# Design review: a minibinder against a bacterial HTH asnC-type domain-containing protein

The binder covered a surface of this bacterial HTH asnC-type domain-containing protein where a helix lay beside an exposed strand and the loop following it. The site offered hydrophobic side chains and open backbone groups, with lysines along one side. Structures and outcomes alike were computed rather than measured, with each effect judged by comparing the scores of predicted interfaces.

Target sequence: MRKRQTRKKMIDSIDCKIIRLLQKDGRIANTDIAKKIGISEATVRSRLDRLVREDYIQIVAVSNPMKLGFKIVGNIRVYVEIKKMDLIVKKLQKLKCLWFIVQSTGGTGIDTEFVVRDMDELNDLIYEKINRIDGVIRTETSLFLKYIKRQYDWGTALE

Starting binder, 94 residues: MSEKKIRVLEFYADKEKWKKIKRRVERSGIAPLASFKINGEEYFAFLMLTDGEASLNVYAFDEEEGELELVGSKPVDLSEYTEEFHVEIEVEVQ

Co-folded model of the target and the binder:
Amino acid sequence: MRKRQTRKKMIDSIDCKIIRLLQKDGRIANTDIAKKIGISEATVRSRLDRLVREDYIQIVAVSNPMKLGFKIVGNIRVYVEIKKMDLIVKKLQKLKCLWFIVQSTGGTGIDTEFVVRDMDELNDLIYEKINRIDGVIRTETSLFLKYIKRQYDWGTALE
Amino acid sequence: MSEKKIRVLEFYADKEKWKKIKRRVERSGIAPLASFKINGEEYFAFLMLTDGEASLNVYAFDEEEGELELVGSKPVDLSEYTEEFHVEIEVEVQ
Repeated sequence: MRKRQTRKKMIDSIDCKIIRLLQKDGRIANTDIAKKIGISEATVRSRLDRLVREDYIQIVAVSNPMKLGFKIVGNIRVYVEIKKMDLIVKKLQKLKCLWFIVQSTGGTGIDTEFVVRDMDELNDLIYEKINRIDGVIRTETSLFLKYIKRQYDWGTALE
Repeated sequence: MSEKKIRVLEFYADKEKWKKIKRRVERSGIAPLASFKINGEEYFAFLMLTDGEASLNVYAFDEEEGELELVGSKPVDLSEYTEEFHVEIEVEVQ
């Protein structure tokens, strides 16, 4: 009996274990990962480099911006003329205080999250930047009051 | 020991300023109005539109927790020009 094995492997069982360990502790040493999984450190390093290079993971600190001088944080939903979507996205991507930008369904077009230091920066972001982009119809802004849950530890659904 | 006192925040807008604020809140759901400090604590006042209803909301920034706390709110009727607004806010006394 001949089984079919021509499937292209992007993420395997070892990769999934590495991802789950890193989502628990982003400072875990490669040697500790190797011990826990039972593979060589060289293999861990090679897999990790590929996971980062191919955009399966990012290894960064996740901060609480409201404790780090960003006194006003929240989301801005941007309603756009559909024909101008690509141009609007390009302009939004240049705004450094928009750390998160997604195109979404539901008639809004684009959802963003921002961090700013004060009301002057918020006013500038909304009225001098976003609202001035050709094709932006209107925006909806919500302020975050407190973080109740911020966890990035969902592992993978591949195994 | 933390105590709280009530202060009345007054906001004045002539017709031109009111039209600008109204356009902003209708277009964006929010219009920043003022920021100020009391006893070293920072406060932010916004006109906000939620579910078709407008209100003047004042938030205190809690530096220790990294949070905004609503400390005063007053409904606002966007269909009428009101030159003068008052909102009561809770202020922590040091």

At the start, binder residues R24, R27, S28 and I30 met the target helix around Y127 and the strand around T139. Binder F44 and F46 covered target M119, binder E42 paired with target K71, and binder L68 made a backbone hydrogen bond with target L145. Each variant applied swaps to the best binder so far, called the reference, and was compared with it.

## 1. Position 68

Swapping L to F at position 68, in the binder's fifth strand, gave a predicted loss. The ring kept leucine's packing and backbone bond with target L145 and also reached target M66. Elsewhere, binder P32 replaced F46 against target L122. These contacts did not clearly explain the loss, and the starting design remained the reference.

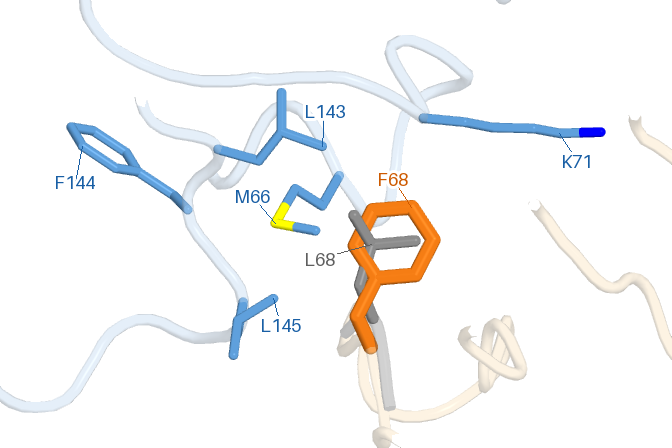
L to F at position 68, with the old side chain in gray, the new one in orange, and target residues including M66 and L145 in blue. Dashes in these pictures mark polar contacts in a single prediction; the discussion ignores those that don't recur across predictions.

## 2. Position 61

F to S at position 61, in the fourth strand, was predicted to be tolerated. Phenylalanine had rested against target M66 and K71, whereas the small serine only grazed K71. Binder E63 gained a salt bridge to that lysine, which may have compensated. The swap was not kept.

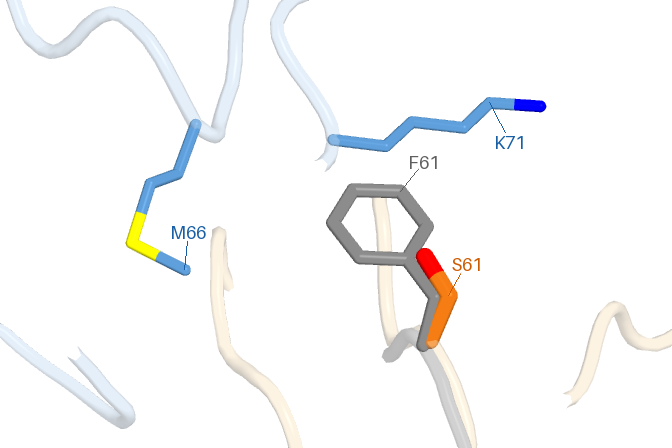
F to S at position 61, beside target M66 and K71.

## 3. Positions 27, 32, 44 and 68

This variant combined R to Q at position 27, P to F at 32, F to I at 44 and L to K at 68. It was inferior by the score and was dropped. In the binder's first helix, arginine had hydrogen-bonded to the backbone of target N131 and V136 and leaned on R138. The shorter glutamine kept only the main-chain bond to target T139. Binder I44 also lost target K71 and I72, so the cost could have arisen at either end of the site.

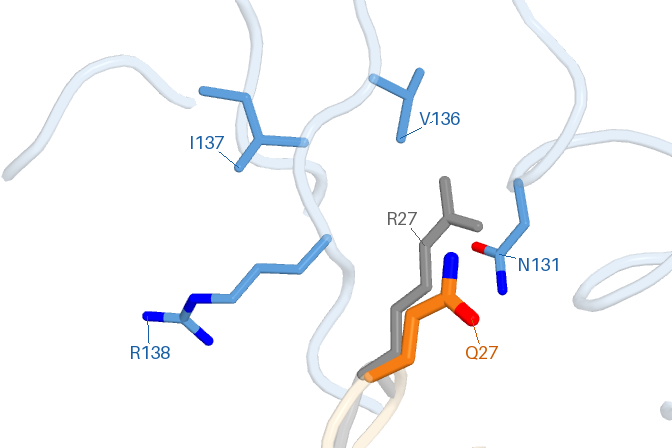
R to Q at position 27, with target N131, V136, I137 and R138.

## 4. Position 29

The predicted effect of G to N at position 29, in the loop after the first helix, was positive. Glycine had scarcely reached target T139. Asparagine lay against target E140 and hydrogen-bonded to the backbone of T141, while binder S28 gave up its own bond there. Binder R24 gained a backbone bond to target Y127, and binder M48 met target L143. A short polar side chain probably suited the exposed strand. This variant became the reference.

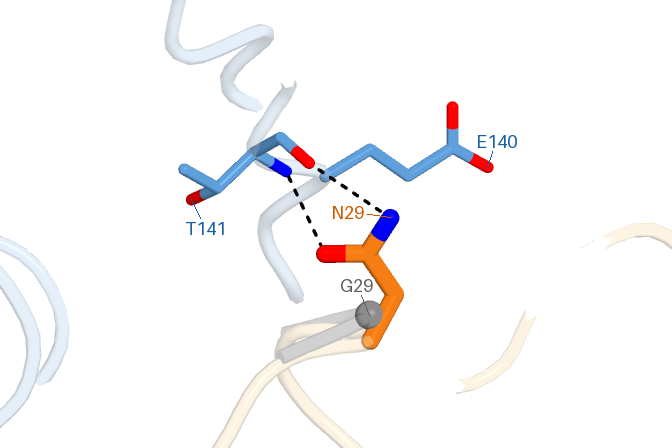
G to N at position 29, next to target E140 and T141.

## 5. Positions 24, 29 and 31

Together, R to Y at position 24, N to H at 29 and A to I at 31 were predicted to be damaging. Tyrosine stayed against target Y127 but lost the hydrogen bonds to it and to N123. Histidine preserved the bond to target T141, and isoleucine remained peripheral. Binder S28 also lost its bond to target N131, so fewer polar links were a plausible cause. The reference stood.

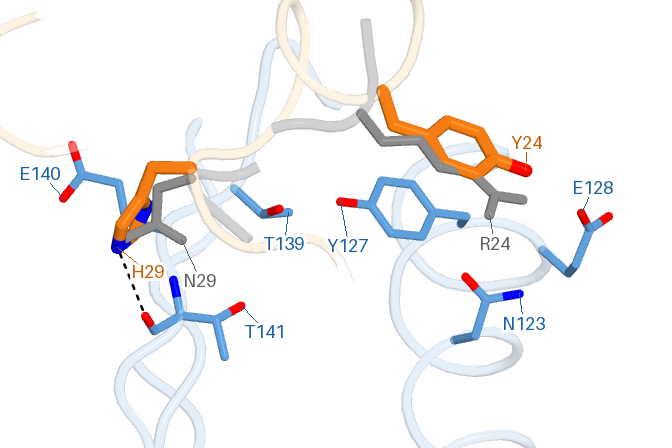
N to H at position 29 and R to Y at 24, with target N123, Y127, E140 and T141.

## 6. Positions 24, 27 and 30

R to M at position 24, R to N at 27 and I to Y at 30 produced a predicted loss and were discarded. Neither replacement reproduced the arginines' side-chain hydrogen bonds. Tyrosine, in the second strand, reached target L122 and I126 but left L143. The added packing apparently could not make up for what was removed.

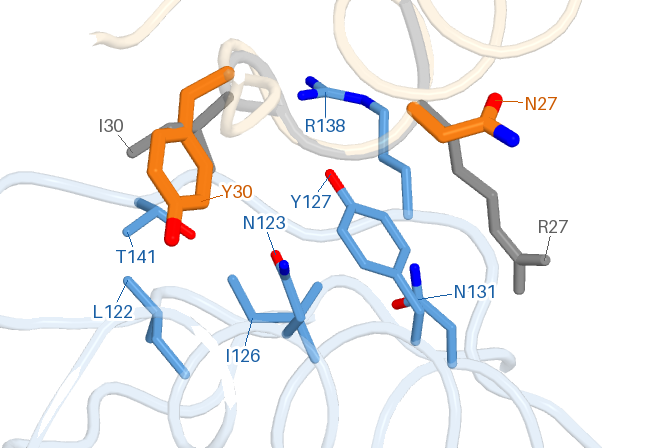
I to Y at position 30 and R to N at 27, among target L122, I126, N131 and R138.

## 7. Positions 34, 65 and 68

With A to V at position 34, E to K at 65 and L to F at 68, the predicted effect was negative. Positions 34 and 65 stayed at the margin, although the charge reversal near target K67 may have been unfavorable. Phenylalanine added contacts with target M66, K71 and I72. As in variant 1, wider contact here came without a better score, and nothing was kept.

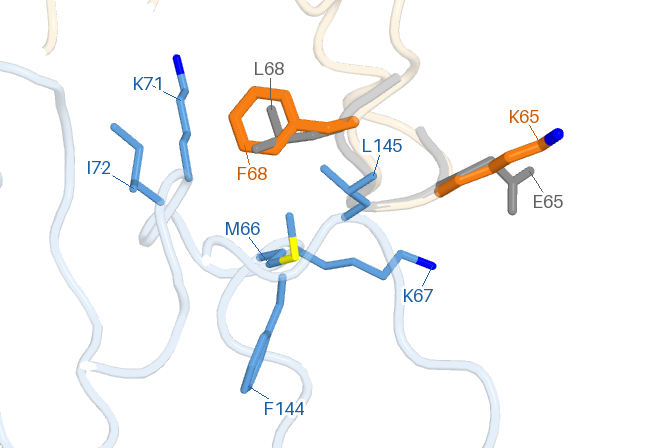
L to F at position 68 and E to K at 65, near target M66, K67, K71 and L145.

## 8. Positions 29, 44, 45 and 67

N to T at position 29, F to L at 44, A to L at 45 and E to D at 67 left the score about level. Threonine, also small and polar, maintained the bond to target T141. Binder L44 still covered target I72 and M119, though not K71, while binder L45 hardly met the target. Aspartate stayed against target K146. Similar chemistry seemed sufficient, and the reference was unchanged.

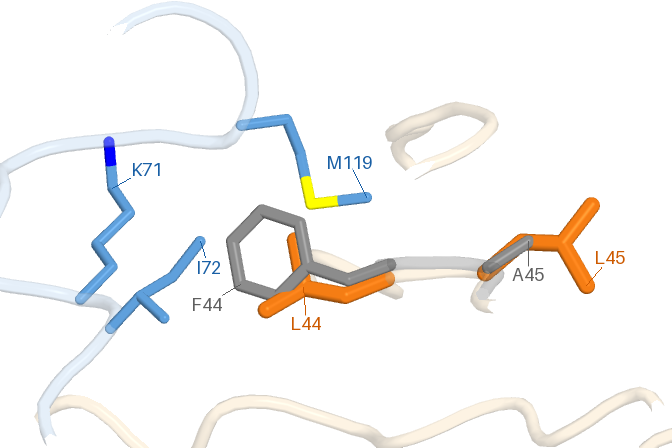
F to L at position 44 and A to L at 45, with target K71, I72 and M119.

## 9. Positions 24, 28 and 68

R to F at position 24, S to P at 28 and L to S at 68 brought a large predicted loss. Phenylalanine gave up hydrogen bonds to target N123 and Y127, and proline gave up those to target N131 and T139. Serine at 68 retained the contacts with target L145. Proline may also have strained the binder loop, but no variant tested it alone. All three were set aside.

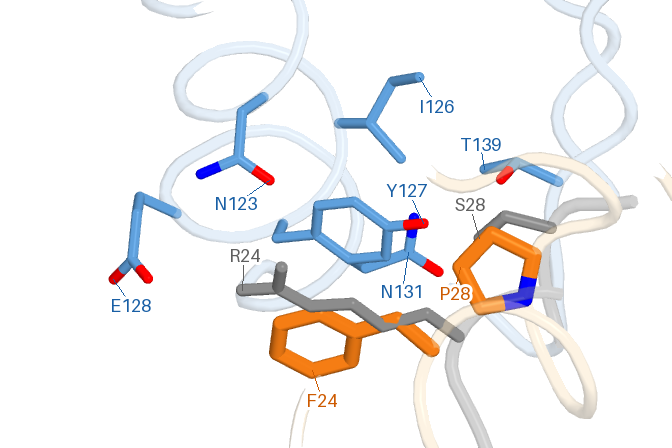
S to P at position 28 and R to F at 24, facing target N123, Y127, N131 and T139.

## 10. Positions 27, 34, 44 and 67

The variant carrying R to G at position 27, A to F at 34, F to W at 44 and E to V at 67 was inferior by the score. Glycine held target T139 through its backbone but lost arginine's reach to target N131, V136, I137 and R138. Tryptophan no longer covered target M119, while positions 34 and 67 changed little in contact. Binder N29 also lost its bond to target T141. Removing the arginine probably contributed, and the reference stayed.

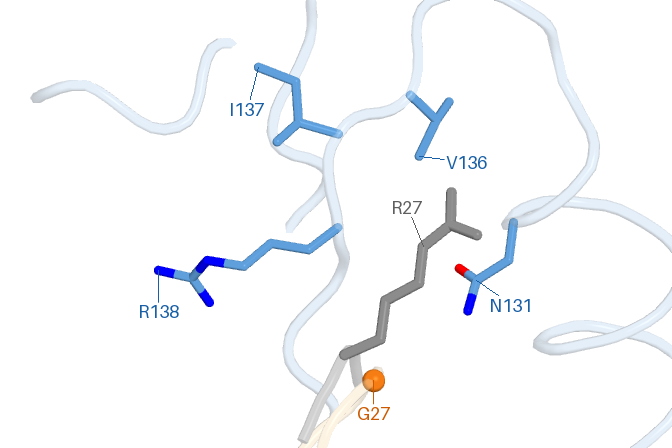
R to G at position 27, beside target N131, V136, I137 and R138.

## 11. Positions 24, 42, 64 and 68

R to K at position 24, E to D at 42, E to V at 64 and L to G at 68 were predicted to be tolerated as a set, and were not adopted. Lysine reproduced the contacts with target N123 and Y127, and aspartate preserved the salt bridge to target K71. Valine remained on the fringe. Glycine lost the packing against target L145 but kept the backbone bond, suggesting that the leucine side chain was dispensable here.

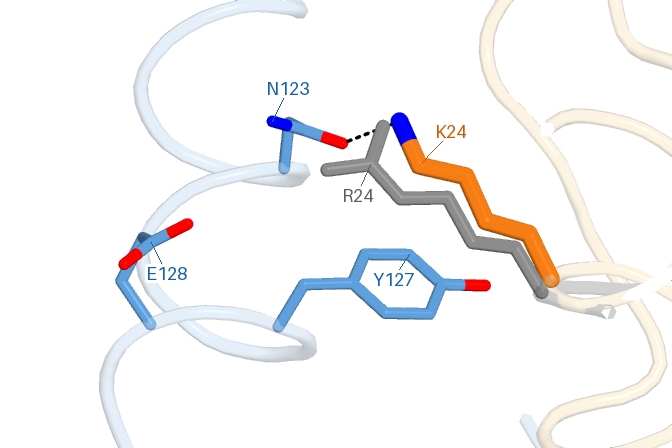
R to K at position 24, with target N123, Y127 and E128.

## 12. Positions 32, 41, 48 and 88

Combining P to T at position 32, E to K at 41, M to W at 48 and E to K at 88 was predicted to be advantageous. Threonine, in the second strand, kept proline's contact with target M119 and added a hydrogen bond to N123. Tryptophan, in the third strand, took methionine's place against target L143, which binder I30 now left. Neither lysine made a lasting target contact. The new bond or the broader ring may have helped, but their effects were not separated. All four swaps entered the reference.

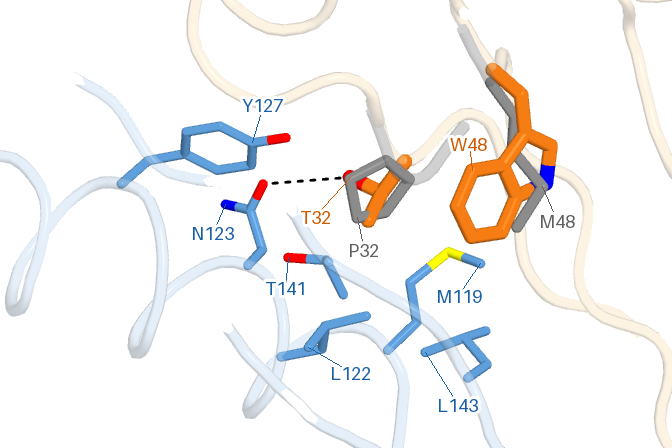
P to T at position 32 and M to W at 48, with target M119, N123 and L143.

## 13. Position 29

On its own, N to V at position 29 had a negative predicted effect. Valine still lay against target E140, but the hydrogen bond to the T141 backbone disappeared. Threonine, similar in shape but bearing a hydroxyl, had kept that bond in variant 8, which pointed to polarity as the useful property. Asparagine was retained.

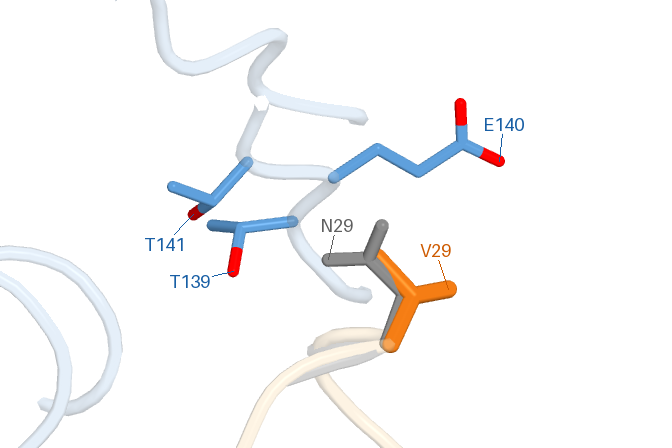
N to V at position 29, along target T139, E140 and T141.

## 14. Positions 31, 42 and 68

A to G at position 31, E to D at 42 and L to I at 68 were about neutral by the score. Glycine, like alanine, only brushed target Y127, and aspartate again paired with target K71. Isoleucine spread onto target L143 and F144, but binder R24 and R27 lost their bonds to target N123 and I137, respectively. These shifts may have cancelled out, and the reference was kept.

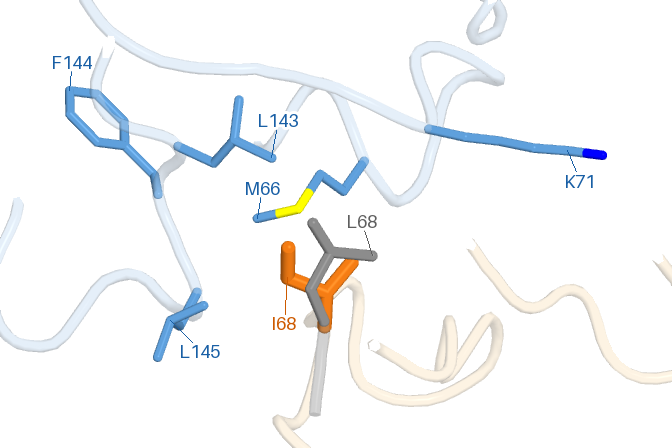
L to I at position 68, near target L143, F144 and L145.

## 15. Positions 32, 42, 44 and 61

T to Y at position 32, E to D at 42, F to Y at 44 and F to V at 61 led to a predicted loss. Binder Y32 touched target M119 and N123 without threonine's hydrogen bond, and binder R24 lost its bond to N123 too. Positions 42 and 44 stopped packing against target K71, although the salt bridge survived, and valine fell short of target M66. The missing bonds offered one likely explanation. None of the swaps was carried forward.

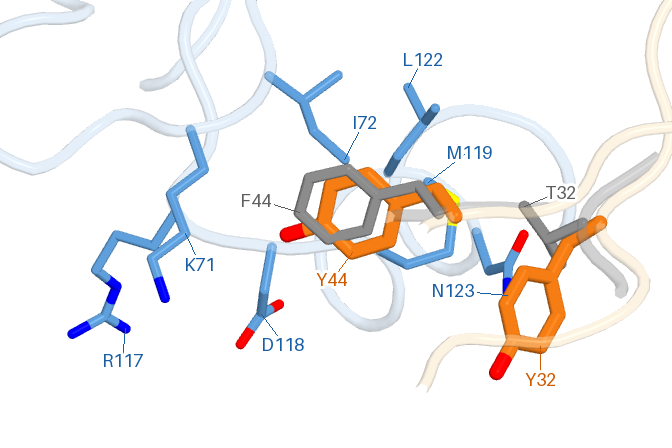
F to Y at position 44 and T to Y at 32, around target K71, I72, M119 and N123.

## 16. Positions 29, 31, 42 and 68

With N to V at position 29, A to I at 31, E to Q at 42 and L to I at 68, the design was far inferior by the score and was rejected. Valine again lacked the bond to target T141, and neutral glutamine lost the salt bridge to target K71. Binder I31 stayed marginal, while binder I68 widened its packing. The drop exceeded that for valine alone, possibly because of the lost charge pair, although I31 had also appeared in an earlier losing variant.

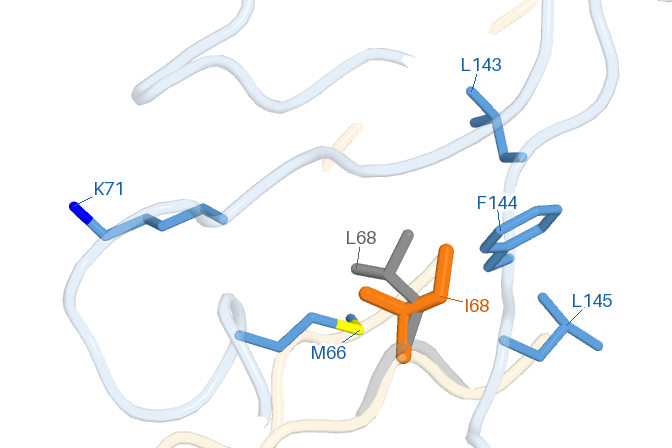
L to I at position 68, with target M66, L143, F144 and L145.

## 17. Position 44

F to Y at position 44, in the third strand, had essentially no predicted effect and was not adopted. Tyrosine covered target I72 and M119 but released K71, as leucine had in variant 8. This swap alone therefore seemed unlikely to explain the loss in variant 15.

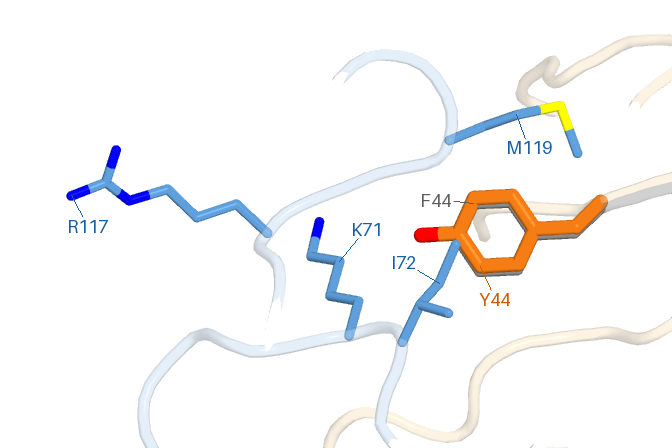
F to Y at position 44, beside target K71, I72, R117 and M119.

## 18. Positions 19, 25 and 76

K to E at position 19, V to L at 25 and V to L at 76 yielded a predicted gain, and all three joined the reference. The first two lay in the first helix and the third in a loop, and none touched the target consistently before or after. Binder S28 lost its bonds to target N131 and T139. The contacts did not explain the gain, though altered packing within the binder was a possibility.

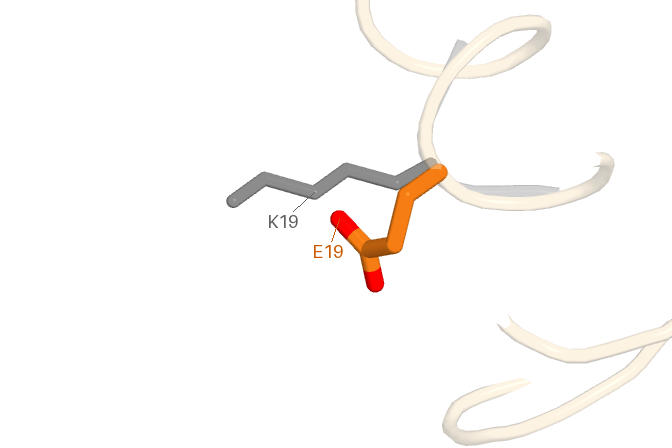
K to E at position 19, with no target residue near enough to be drawn.

## The resulting design

Variant 18 was the best overall, far superior to the start by the score and with a confidently predicted interface. It carried the swaps of variants 4, 12 and 18, which gave the binder E19, L25, N29, T32, K41, W48, L76 and K88.

Final sequence: MSEKKIRVLEFYADKEKWEKIKRRLERSNIATLASFKINGKEYFAFLWLTDGEASLNVYAFDEEEGELELVGSKPLDLSEYTEEFHVKIEVEVQ

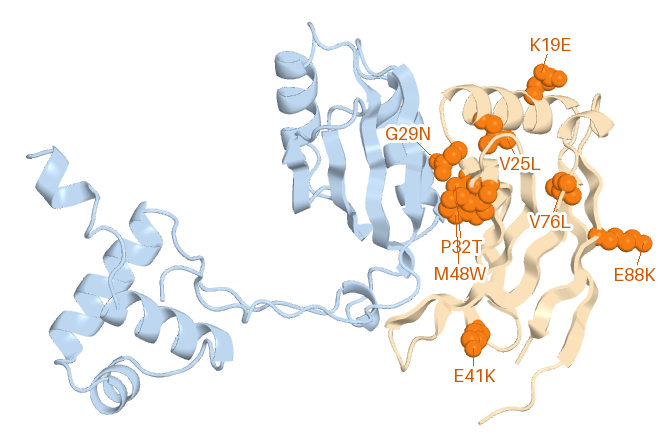
The final complex, with the target in pale blue, the binder in pale orange and side chains that differ from the start as orange spheres.

## What the predictions favored at this site

Along the target's helix and exposed strand, the predictions favored hydrogen-bonding side chains. The clearest case was binder position 29, where asparagine bonded to the target T141 backbone and outscored both glycine and valine in single swaps. Evidence from combined swaps supported arginine at 27 to reach the backbone of target N131, V136 and I137, arginine or lysine at 24 beside target N123 and Y127, and threonine at 32 between target M119 and N123.

The modelled hydrophobic contact rested on binder F44, F46, W48 and Y59, spread over target I72, M119, L122, L143 and L145. Position 44 accepted tyrosine or, in combination, leucine, while 46 and 59 were never varied. Either acidic residue at binder position 42 paired with target K71. Position 68 kept its backbone bond to target L145 with every residue tried, and no variant replacing its leucine improved the score.

The predictions argued against valine at 29 and phenylalanine at 68. Less directly, they disfavored shortening R27, placing hydrophobic residues at 24, proline at 28 or aromatic rings at 32, and removing the charge at 42. Extra hydrophobic contact generally did not rescue variants that gave up the polar links at positions 24, 27 or 29.